# Reading an antibody interface on carbon storage regulator

An arginine projects from one strand of carbon storage regulator, a gammaproteobacterial protein, and meets an aromatic ring, an acid and another arginine from the antibody Fv designed against it.

Target sequence: MGFLILSRREGEGITLSLKADYPAEELIRQLREGGIRILVTDIIGNQARVGIEAPRGVLIVRDELKTAPKG

Starting antibody: VH: EVQLVQSGAEVKKPGASVKVSCKASGYLFRYYGIHWVRQAPGQGLEWIGGIDLIYGETKYRQKFQGRVTMTADTSTSTVYMELSSLRSEDTAVYYCARAYKVQPDDEYSIILDVWGQGTLVTVSS VL: DVQVTQSPSSLSASVGDRVTITCRSSQSIQDSYGVNSLSWYLHKPGKAPQLLIYEASSRASGVPDRFSGSGSGTDFTLTISSLQPEDFATYYCMQSYSGPLTFGQGTKVEIK

Predicted complex (target, then binder):
């Protein structure tokens, strides 16, 4: 499991996908055990601070960044 | 309002230890880390280490390894930094700062967004 | 260890001036997603340091638009487009790409 926090304004998004070369069966097992947890950790003016806890096989990328996955 | 309030100034003799507290308020304490940075007189900022509260992990700069300990008390939302075997060159203002990671796979990629007021530690004989 | 070096060490400026401070890292601090783990801080004596810029170019909440950050890889710049009286301070860059976290030596901005 890993945890990160990102700041997002209205209209900004986050994409969750499968990391390249991560075993899909292992990811499914981890998702069944713990899932993906998303919470707002802070609200600062017009920004939300978004915490994401997910299995290591989940790629978490802010939408404005071009994905260059290295699993 | 996010605040980090540190304990008061300390005067110590060489060889003693000091324990500085950093009390957090106004946010979800468990989801952020606390890192410590110091500034010796006439010098720049120097990172000491940090504690991750969601997984309870600590990281220390190598030069402090063995003489620094960082702990947390979740019931009081307080982090402590203890520095032992004090020397005159440890005289500095010590800051705590709230930390969060933006990449879960990276060991670092850390942002220090809110800082405490600083604690002057003076080591003199 | 990744070293970061600031230039200049100090400067004198008047209110309204455009101020530029540079920070150079000893190696690239850009990750595989294109994110540069470089932050800028403002520090006044007797006060807590204040985060201005994170990830090279993102302004922290509440930081005025006159502060901007740019650069990637090894070369980074903090720009203050029109210096205000409250901006006289020491500025630090910090890399957080790899441990240990390291700060530049600081740039003192003084009133002319």
């Amino acid at each position: 499991m890993g945890f990160l926090i990102l700041s997002r304004r209205e209209g900004e998004g986050i994409t969750l996908s499968l990391k390249a070369d991560y075993p899909a069966e292992e990811l499914i097992r981890q998702l069944r055990e713990g899932g993906i947890r998303i919470l707002v950790t802070d609200i600062i003016g017009n920004q939300a601070r978004v915490g994401i806890e997910a299995p290591r096989g989940v790629l978490i990328v802010r939408d404005e960044l071009k994905t260059a996955p290295k699993g | 309002e996010v605040q980090l309030v540190q304990s008061g100034a300390e005067v110590k003799k060489p060889g003693a230890s000091v324990k500085v507290s950093c009390k957090a308020s106004g946010y979800l304490f468990r989801y952020y880390g606390i890192h410590w940075v110091r500034q010796a007189p006439g010098q720049g900022l120097e990172w000491i280490g940090g504690i991750d509260l969601i997984y309870g992990e600590t990281k220390y700069r190598q030069k402090f390894q063995g003489r620094v300990t960082m702990t947390a008390d979740t019931s009081t939302s307080t982090v402590y930094m203890e520095l032992s075997s004090l020397r005159s060159e440890d005289t500095a203002v010590y800051y705590c700062a709230r930390a969060y990671k933006v990449q879960p796979d990276d060991e670092y990629s850390i942002i220090l967004d809110v800082w405490g007021q600083g604690t002057l530690v003076t080591v003199s004989s | 260890d990744v070293q970061v070096t600031q230039s200049p060490s100090s400067l004198s400026a008047s209110v309204g001036d455009r101020v530029t401070i540079t920070c150079r890292s000893s190696q690239s601090i850009q990750d595989s997603y294109g994110v540069n783990s470089l932050s800028w801080y403002l520090h006044k004596p007797g006060k807590a340091p204040q985060l201005l810029i994170y990830e090279a170019s993102s302004r922290a909440s509440g930081v005025p638009d006159r502060f901007s950050g740019s650069g990637s890889g090894t070369d980074f710049t903090l720009t203050i487009s029109s210096l205000q009286p409250e901006d006289f301070a020491t500025y630090y860059c910090m890399q957080s790409y790899s441990g240990p976290l390291t700060f530049g030596q600081g740039t003192k901005v003084e009133i002319k």

All structures and outcomes here are computed predictions, untested by experiment. Numbering runs sequentially along each chain, without an antibody numbering scheme. Antibody residues are marked heavy or light; unmarked residues, such as the projecting R49, belong to the target. Each variant is compared with the parent sequence, the best design so far, and its mutations carry forward only if it replaces that parent.

## The heavy CDR3 loop and its surroundings

The first variant changes heavy Y to E at position 55, heavy V to I at position 102 and light Y to V at position 33. Heavy Y55 lies against F3 and hydrogen-bonds to E53, heavy V102 contacts L6, and light Y33 contacts V61. Predicted binding is reduced. The replacements only graze the target, suggesting that lost packing is the cost.

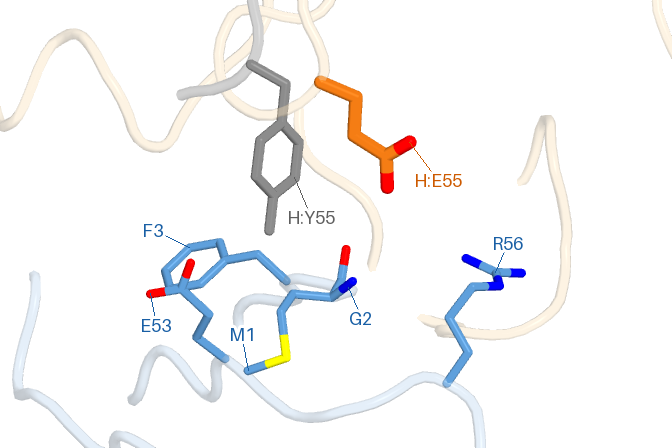
Heavy Y to E at position 55 near F3, E53 and R56, with the old side chain gray, the new one orange and target residues blue. Here and below, any dashes link polar atoms that lie close in one sampled model; the text goes by what most predictions agree on, which may be fewer bonds.

Next come heavy K to N at position 101, V to N at 102, D to E at 105 and I to A at 111. Originally these residues, respectively, bond to the I5 backbone, touch L6, pair with K19 and R56, and make no steady contact. The combination is expected to hurt. The I5 and L6 contacts survive, but heavy E105 keeps only K19, so losing R56 may contribute.

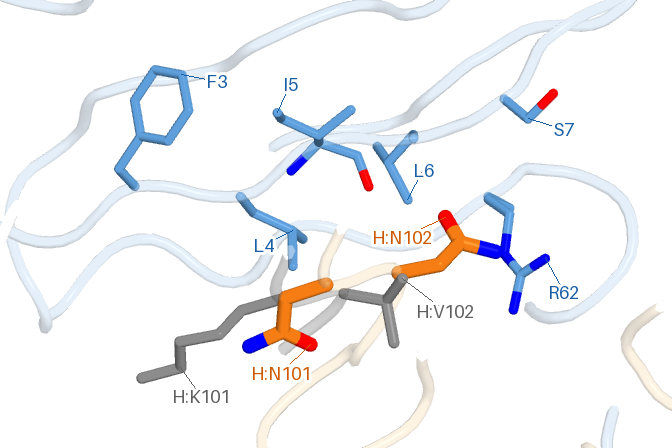
Heavy V to N at position 102 and K to N at 101, beside I5, L6 and S7.

Heavy R to E at position 98 replaces the salt-bridge partner of D42. It comes with heavy V to L at 102, heavy D to Q at 105 and light S to Y at 32, where the parent touches L6, the K19/R56 pair and K70, respectively. Predicted binding falls sharply, and no reliable complex emerges. Removing salt bridges while placing an acid beside D42 is a plausible cause.

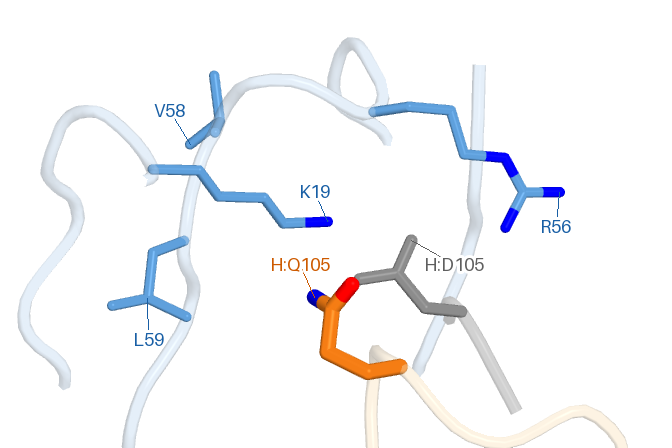
Heavy D to Q at position 105, overlaid on the parent's pose near K19 and R56.

Another variant combines heavy K to G at position 101, heavy P to L at 104 and light Y to M at 33. Heavy K101 bonds to the I5 backbone, heavy P104 meets G2, L4 and R56, and light Y33 rests on V61. Predicted binding is reduced. Methionine retains V61, but both heavy positions largely disengage, perhaps because adding glycine and removing proline loosens the loop.

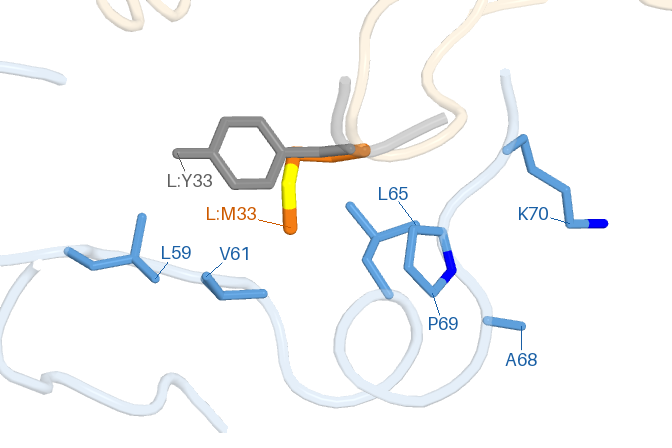
Light Y to M at position 33, near V61 and L65.

Heavy Y to F at position 100 alters the ring against I5 and R49, alongside heavy V to N at 102, by L6, and D to E at 105, by K19 and R56. Predicted binding is improved, and this becomes the parent sequence. Heavy F100 also reaches S7, and heavy E105 pairs with R56. Heavy N102 takes over the I5 backbone bond from heavy K101 and hydrogen-bonds to the S7 backbone and R62. The same asparagine and glutamate appeared in a losing variant, so their value probably depends on their neighbors.

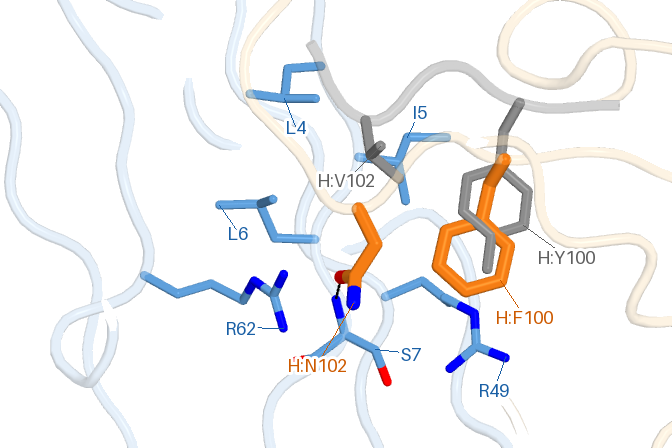
Heavy V to N at position 102 and Y to F at 100, with I5, S7, R49 and R62.

## The CDR1 loops and the loop between them

Heavy Y to F at position 31 is paired with light V to Y at 35. The heavy tyrosine covers F3, L39 and T41 and hydrogen-bonds to R37; the light valine touches L65. The pair is expected to hurt badly, and the antibody cannot be placed with confidence. Either the missing hydroxyl or crowding at L65 could be responsible.

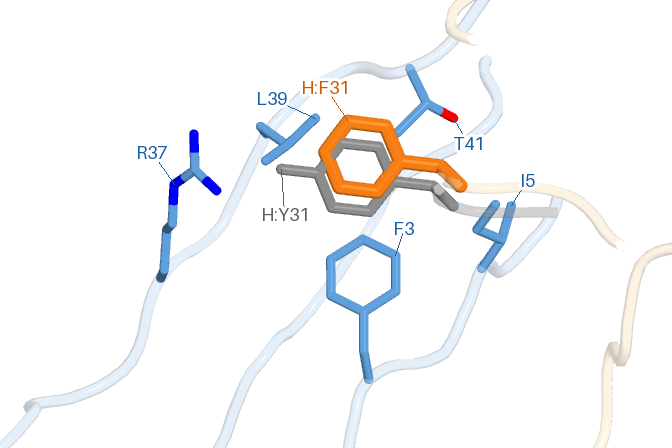
Heavy Y to F at position 31, among F3, R37, L39 and T41.

The next variant carries heavy Q to V at position 103 with light D to N at 31, Y to W at 33 and R to E at 59. Heavy Q103 hydrogen-bonds to R62, light D31 has no steady partner, light Y33 touches V61 and L65, and the light R59 backbone bonds to R9 and Q47. Predicted binding improves, and all four carry forward. Light W33 extends to L59 and K70, light E59 keeps the backbone bonds, and the other two make little or no contact. The broader ring is a likely contributor, though it is not isolated.

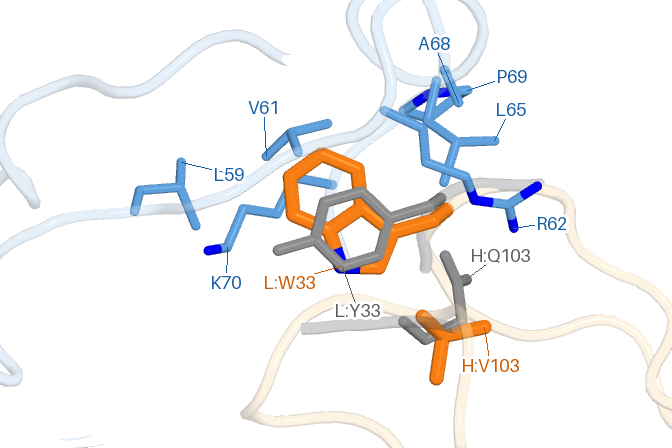
Light Y to W at position 33 and heavy Q to V at 103, near L59, V61, R62, L65 and K70.

Heavy Y to D at position 55, F to E at 100 and P to Y at 104 follow. The tyrosine bonds to the F3 backbone, the phenylalanine lies over I5, S7 and R49, and the proline only brushes the target. Predicted binding is greatly reduced, leaving no dependable pose. Despite nearby R49, an acid may be a poor substitute for a ring covering nonpolar I5.

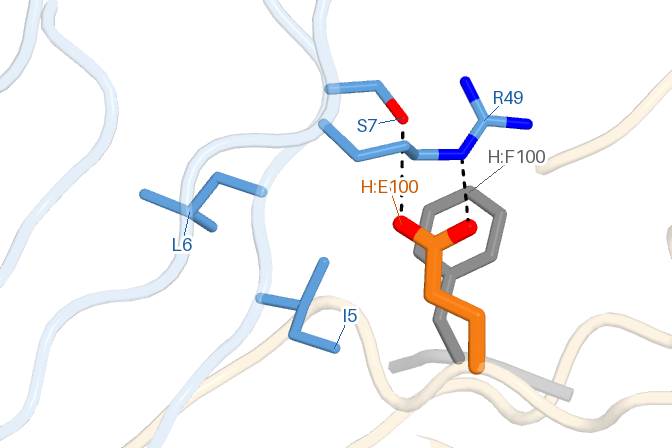
Heavy F to E at position 100, beside I5, S7 and R49.

Heavy L to S at position 28 and Y to S at 32 accompany light V to I at 35. Both heavy residues contact T41, the tyrosine also hydrogen-bonding to it and touching I5 and R49; light V35 meets L65. A large loss of binding is predicted. Heavy S28 gains a backbone bond to T41 and light I35 retains L65, but heavy S32 scarcely reaches I5, making the missing ring the likeliest cause.

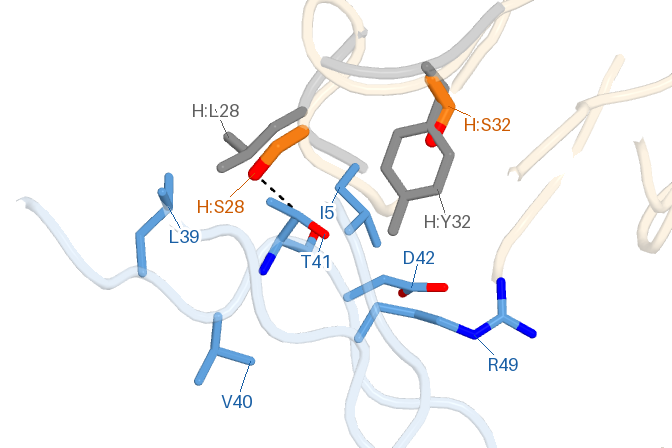
Heavy Y to S at position 32 and L to S at 28, near I5, T41 and R49.

## The charged residues around the site

Heavy Y to D at position 108 and light S to D at 98 change residues with no steady target contact. The pair is expected to help and joins the parent sequence. Neither aspartate gains a partner, so contacts do not explain the result. Longer-range attraction to this arginine-rich site is one possibility.

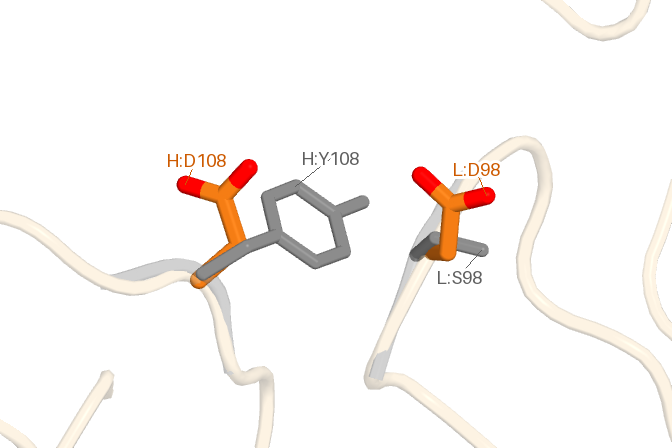
Heavy Y to D at position 108 and light S to D at 98, with no target residue close enough to draw.

Heavy R to I at position 98, F to W at 100 and D to E at 106 come with light S to T at 61. Heavy R98 pairs with D42, heavy F100 covers I5, S7 and R49, heavy D106 is unengaged, and light S61 contacts I44 and bonds to its backbone. Predicted binding drops steeply. Heavy E106 takes K19 from heavy E105, and light T61 keeps only its packing. The D42 salt bridge disappears, and heavy W100 and N102 lose their holds on I5, probably the more serious losses.

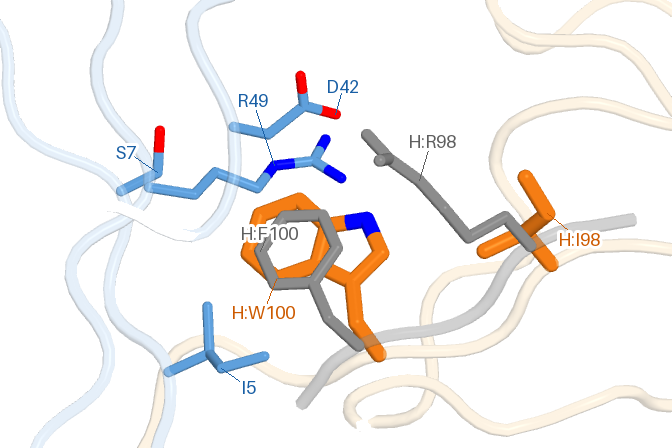
Heavy F to W at position 100 and R to I at 98, with I5, S7, D42 and R49.

Heavy Y to D at position 32 and K to L at 101 are combined with light W to L at 33 and E to M at 55. The old residues engage, respectively, the T41 area, L4, the patch around V61, and R62 through a salt bridge. This is expected to hurt severely. No trustworthy pose results, plausibly because two aromatic rings and a charge pair go at once.

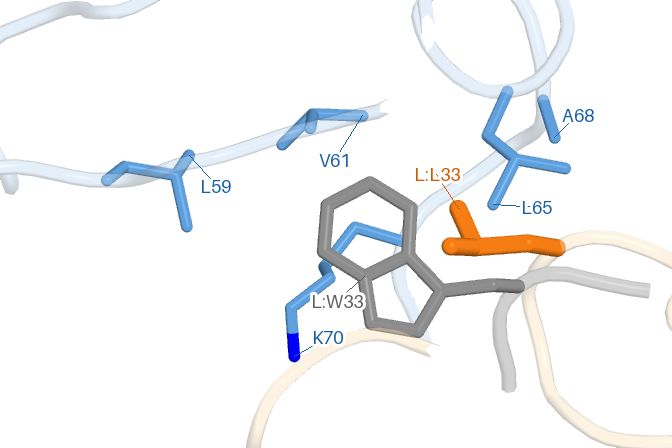
Light W to L at position 33, overlaid on the parent's pose near L59, V61, L65 and K70.

## The heavy CDR3 tip and the light-chain flank

Heavy P to Y at position 104 returns, now with light Y to G at 54. The proline skims L4, I60, V61 and L65, while the framework tyrosine hydrogen-bonds to Q47. Predicted binding is much reduced. Heavy Y104 settles against L65, but the Q47 bond and the backbone bond between heavy N102 and I5 vanish. Proline may help shape the loop, as every variant replacing it fares worse.

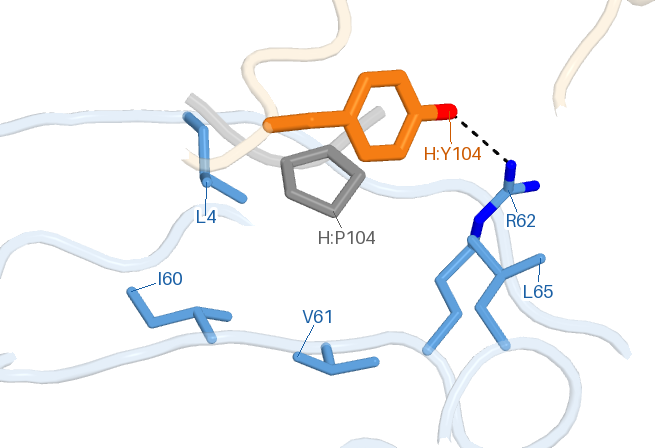
Heavy P to Y at position 104, near L4, I60, V61 and L65.

Heavy E to Y at position 105 replaces an acid that by now pairs with K19, and light V to F at 35 alters the L65 contact. The expected harm is large. Heavy Y105 contacts G2, F3, L4 and I60, yet the salt bridge is gone and light F35 only grazes R62 and L65. The added packing apparently cannot offset those losses.

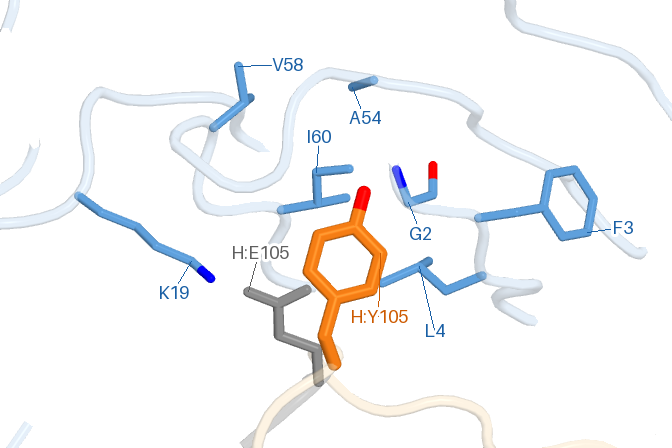
Heavy E to Y at position 105, among G2, F3, L4, K19 and I60.

## The strand face around I5, T41 and R49

Three reversions come together: heavy F to Y at position 100, heavy V to Q at 103 and light E to R at 59. Heavy F100 covers I5, S7 and R49, heavy V103 makes glancing contacts, and the light E59 backbone bonds to R9 and Q47. Predicted binding is strongly reduced. Heavy Y100 hydrogen-bonds to R49 but leaves S7, heavy N102 loses its I5 bond, and the light-chain bonds to Q47 disappear. The hydroxyl may shift the loop, since heavy N102 also lacked that bond when previously paired with heavy Y100.

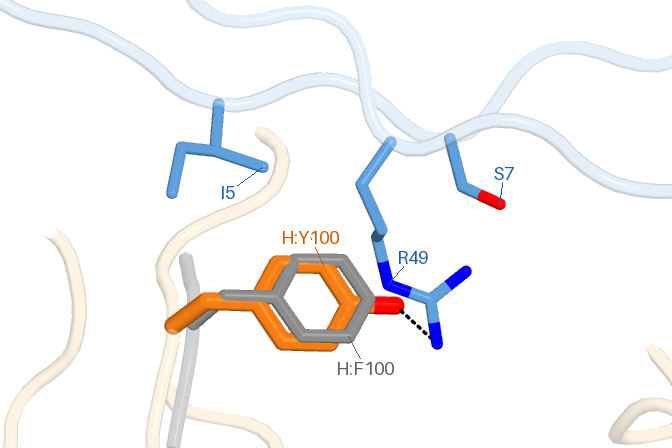
Heavy F to Y at position 100, beside I5, S7 and R49.

Another variant changes heavy L to F at position 28, F to Y at 100, N to L at 102 and E to D at 105. The leucine touches T41, the phenylalanine and asparagine both engage I5 and S7, and the glutamate pairs with K19. Predicted binding falls far, and the pose is uncertain. Disruption of the hydrogen bonds around heavy N102 is one reasonable guess.

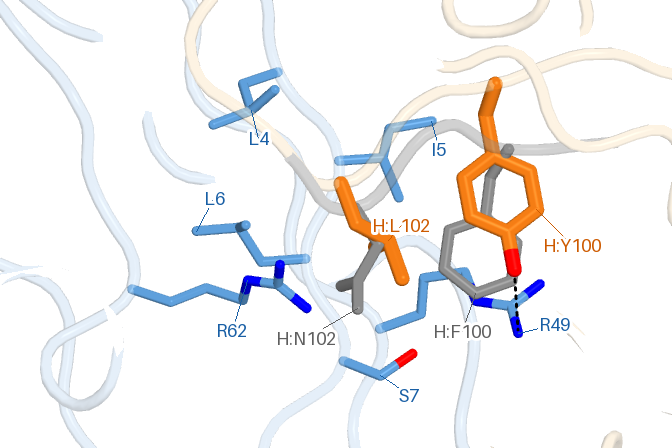
Heavy N to L at position 102 and F to Y at 100, near I5, S7, R49 and R62.

Heavy R to K at position 30, Y to S at 32 and E to D at 105 join light D to G at 98. Heavy R30 sits near like-charged R37, heavy Y32 engages I5, T41 and R49, heavy E105 pairs with K19, and light D98 lacks a partner. The set is expected to hurt greatly. Heavy K30 clears R37 and heavy D105 keeps K19, but heavy S32 hardly touches I5, which heavy F100 and N102 also release. The tyrosine may therefore support its neighbors.

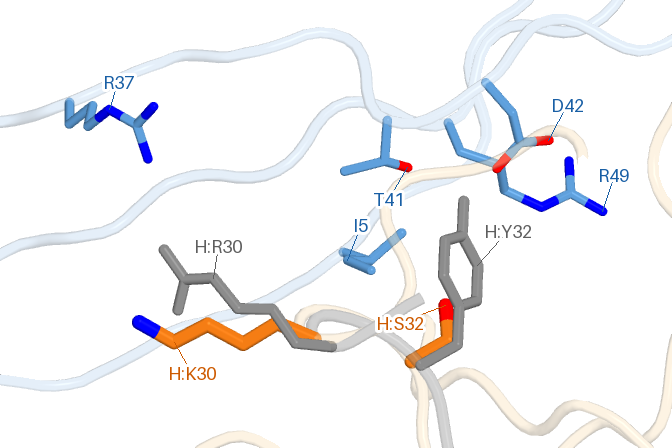
Heavy Y to S at position 32 and R to K at 30, with I5, R37, T41 and R49.

Heavy Y to F at position 31, E to D at 105 and D to Q at 113 alter the hydrogen-bond partner of R37 and the salt-bridge partners of K19 and R49. Predicted binding is sharply reduced, with no reliable placement. Aspartate can still reach K19, as just seen, so suspicion falls on the lost hydroxyl and the neutralized partner of R49.

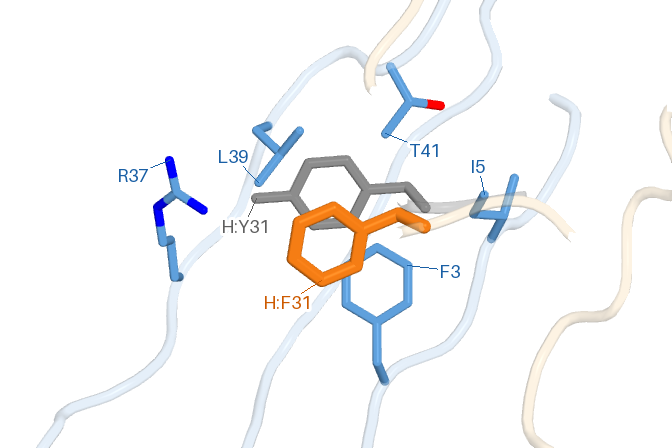
Heavy Y to F at position 31, overlaid on the parent's pose near F3, R37, L39 and T41.

## The whole interface

The best design carries heavy F100, N102, V103, E105 and D108 with light N31, W33, E59 and D98. Its predicted binding is greatly improved over the start, and its interface is modelled with confidence.

Final sequence: VH: EVQLVQSGAEVKKPGASVKVSCKASGYLFRYYGIHWVRQAPGQGLEWIGGIDLIYGETKYRQKFQGRVTMTADTSTSTVYMELSSLRSEDTAVYYCARAFKNVPEDEDSIILDVWGQGTLVTVSS VL: DVQVTQSPSSLSASVGDRVTITCRSSQSIQNSWGVNSLSWYLHKPGKAPQLLIYEASSEASGVPDRFSGSGSGTDFTLTISSLQPEDFATYYCMQSYDGPLTFGQGTKVEIK

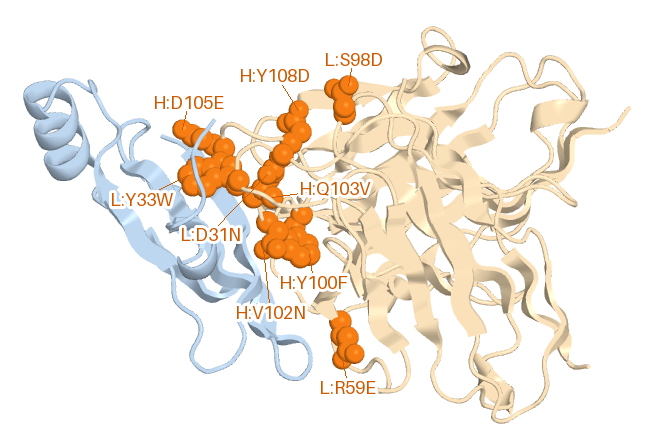
The final complex, with the target pale blue, the antibody pale orange and side chains that differ from the start as orange spheres.

The predictions favor aromatic cover on the strand face: tyrosines at heavy 31 and 32, which also hydrogen-bond to R37 and T41, and phenylalanine at heavy 100 over I5, S7 and R49. Beside that phenylalanine they favor asparagine at heavy 102, bonding along the target backbone, and proline at heavy 104. The patch around V61 and L65 appears to suit a broad tryptophan at light 33 and a compact valine at light 35, while light Y54 supplies a hydrogen bond to Q47.

They also favor matched charges: heavy R98 for D42, heavy D113 for R49, an acid at heavy 105 for K19 or R56, and light E55 for R62, with peripheral acids at heavy 108 and light 98. They disfavor shrinking or charging the contact rings, removing salt-bridge partners, and adding bulk at heavy 100, heavy 104 or light 35. Because every variant changes several residues, each single-position preference remains an inference.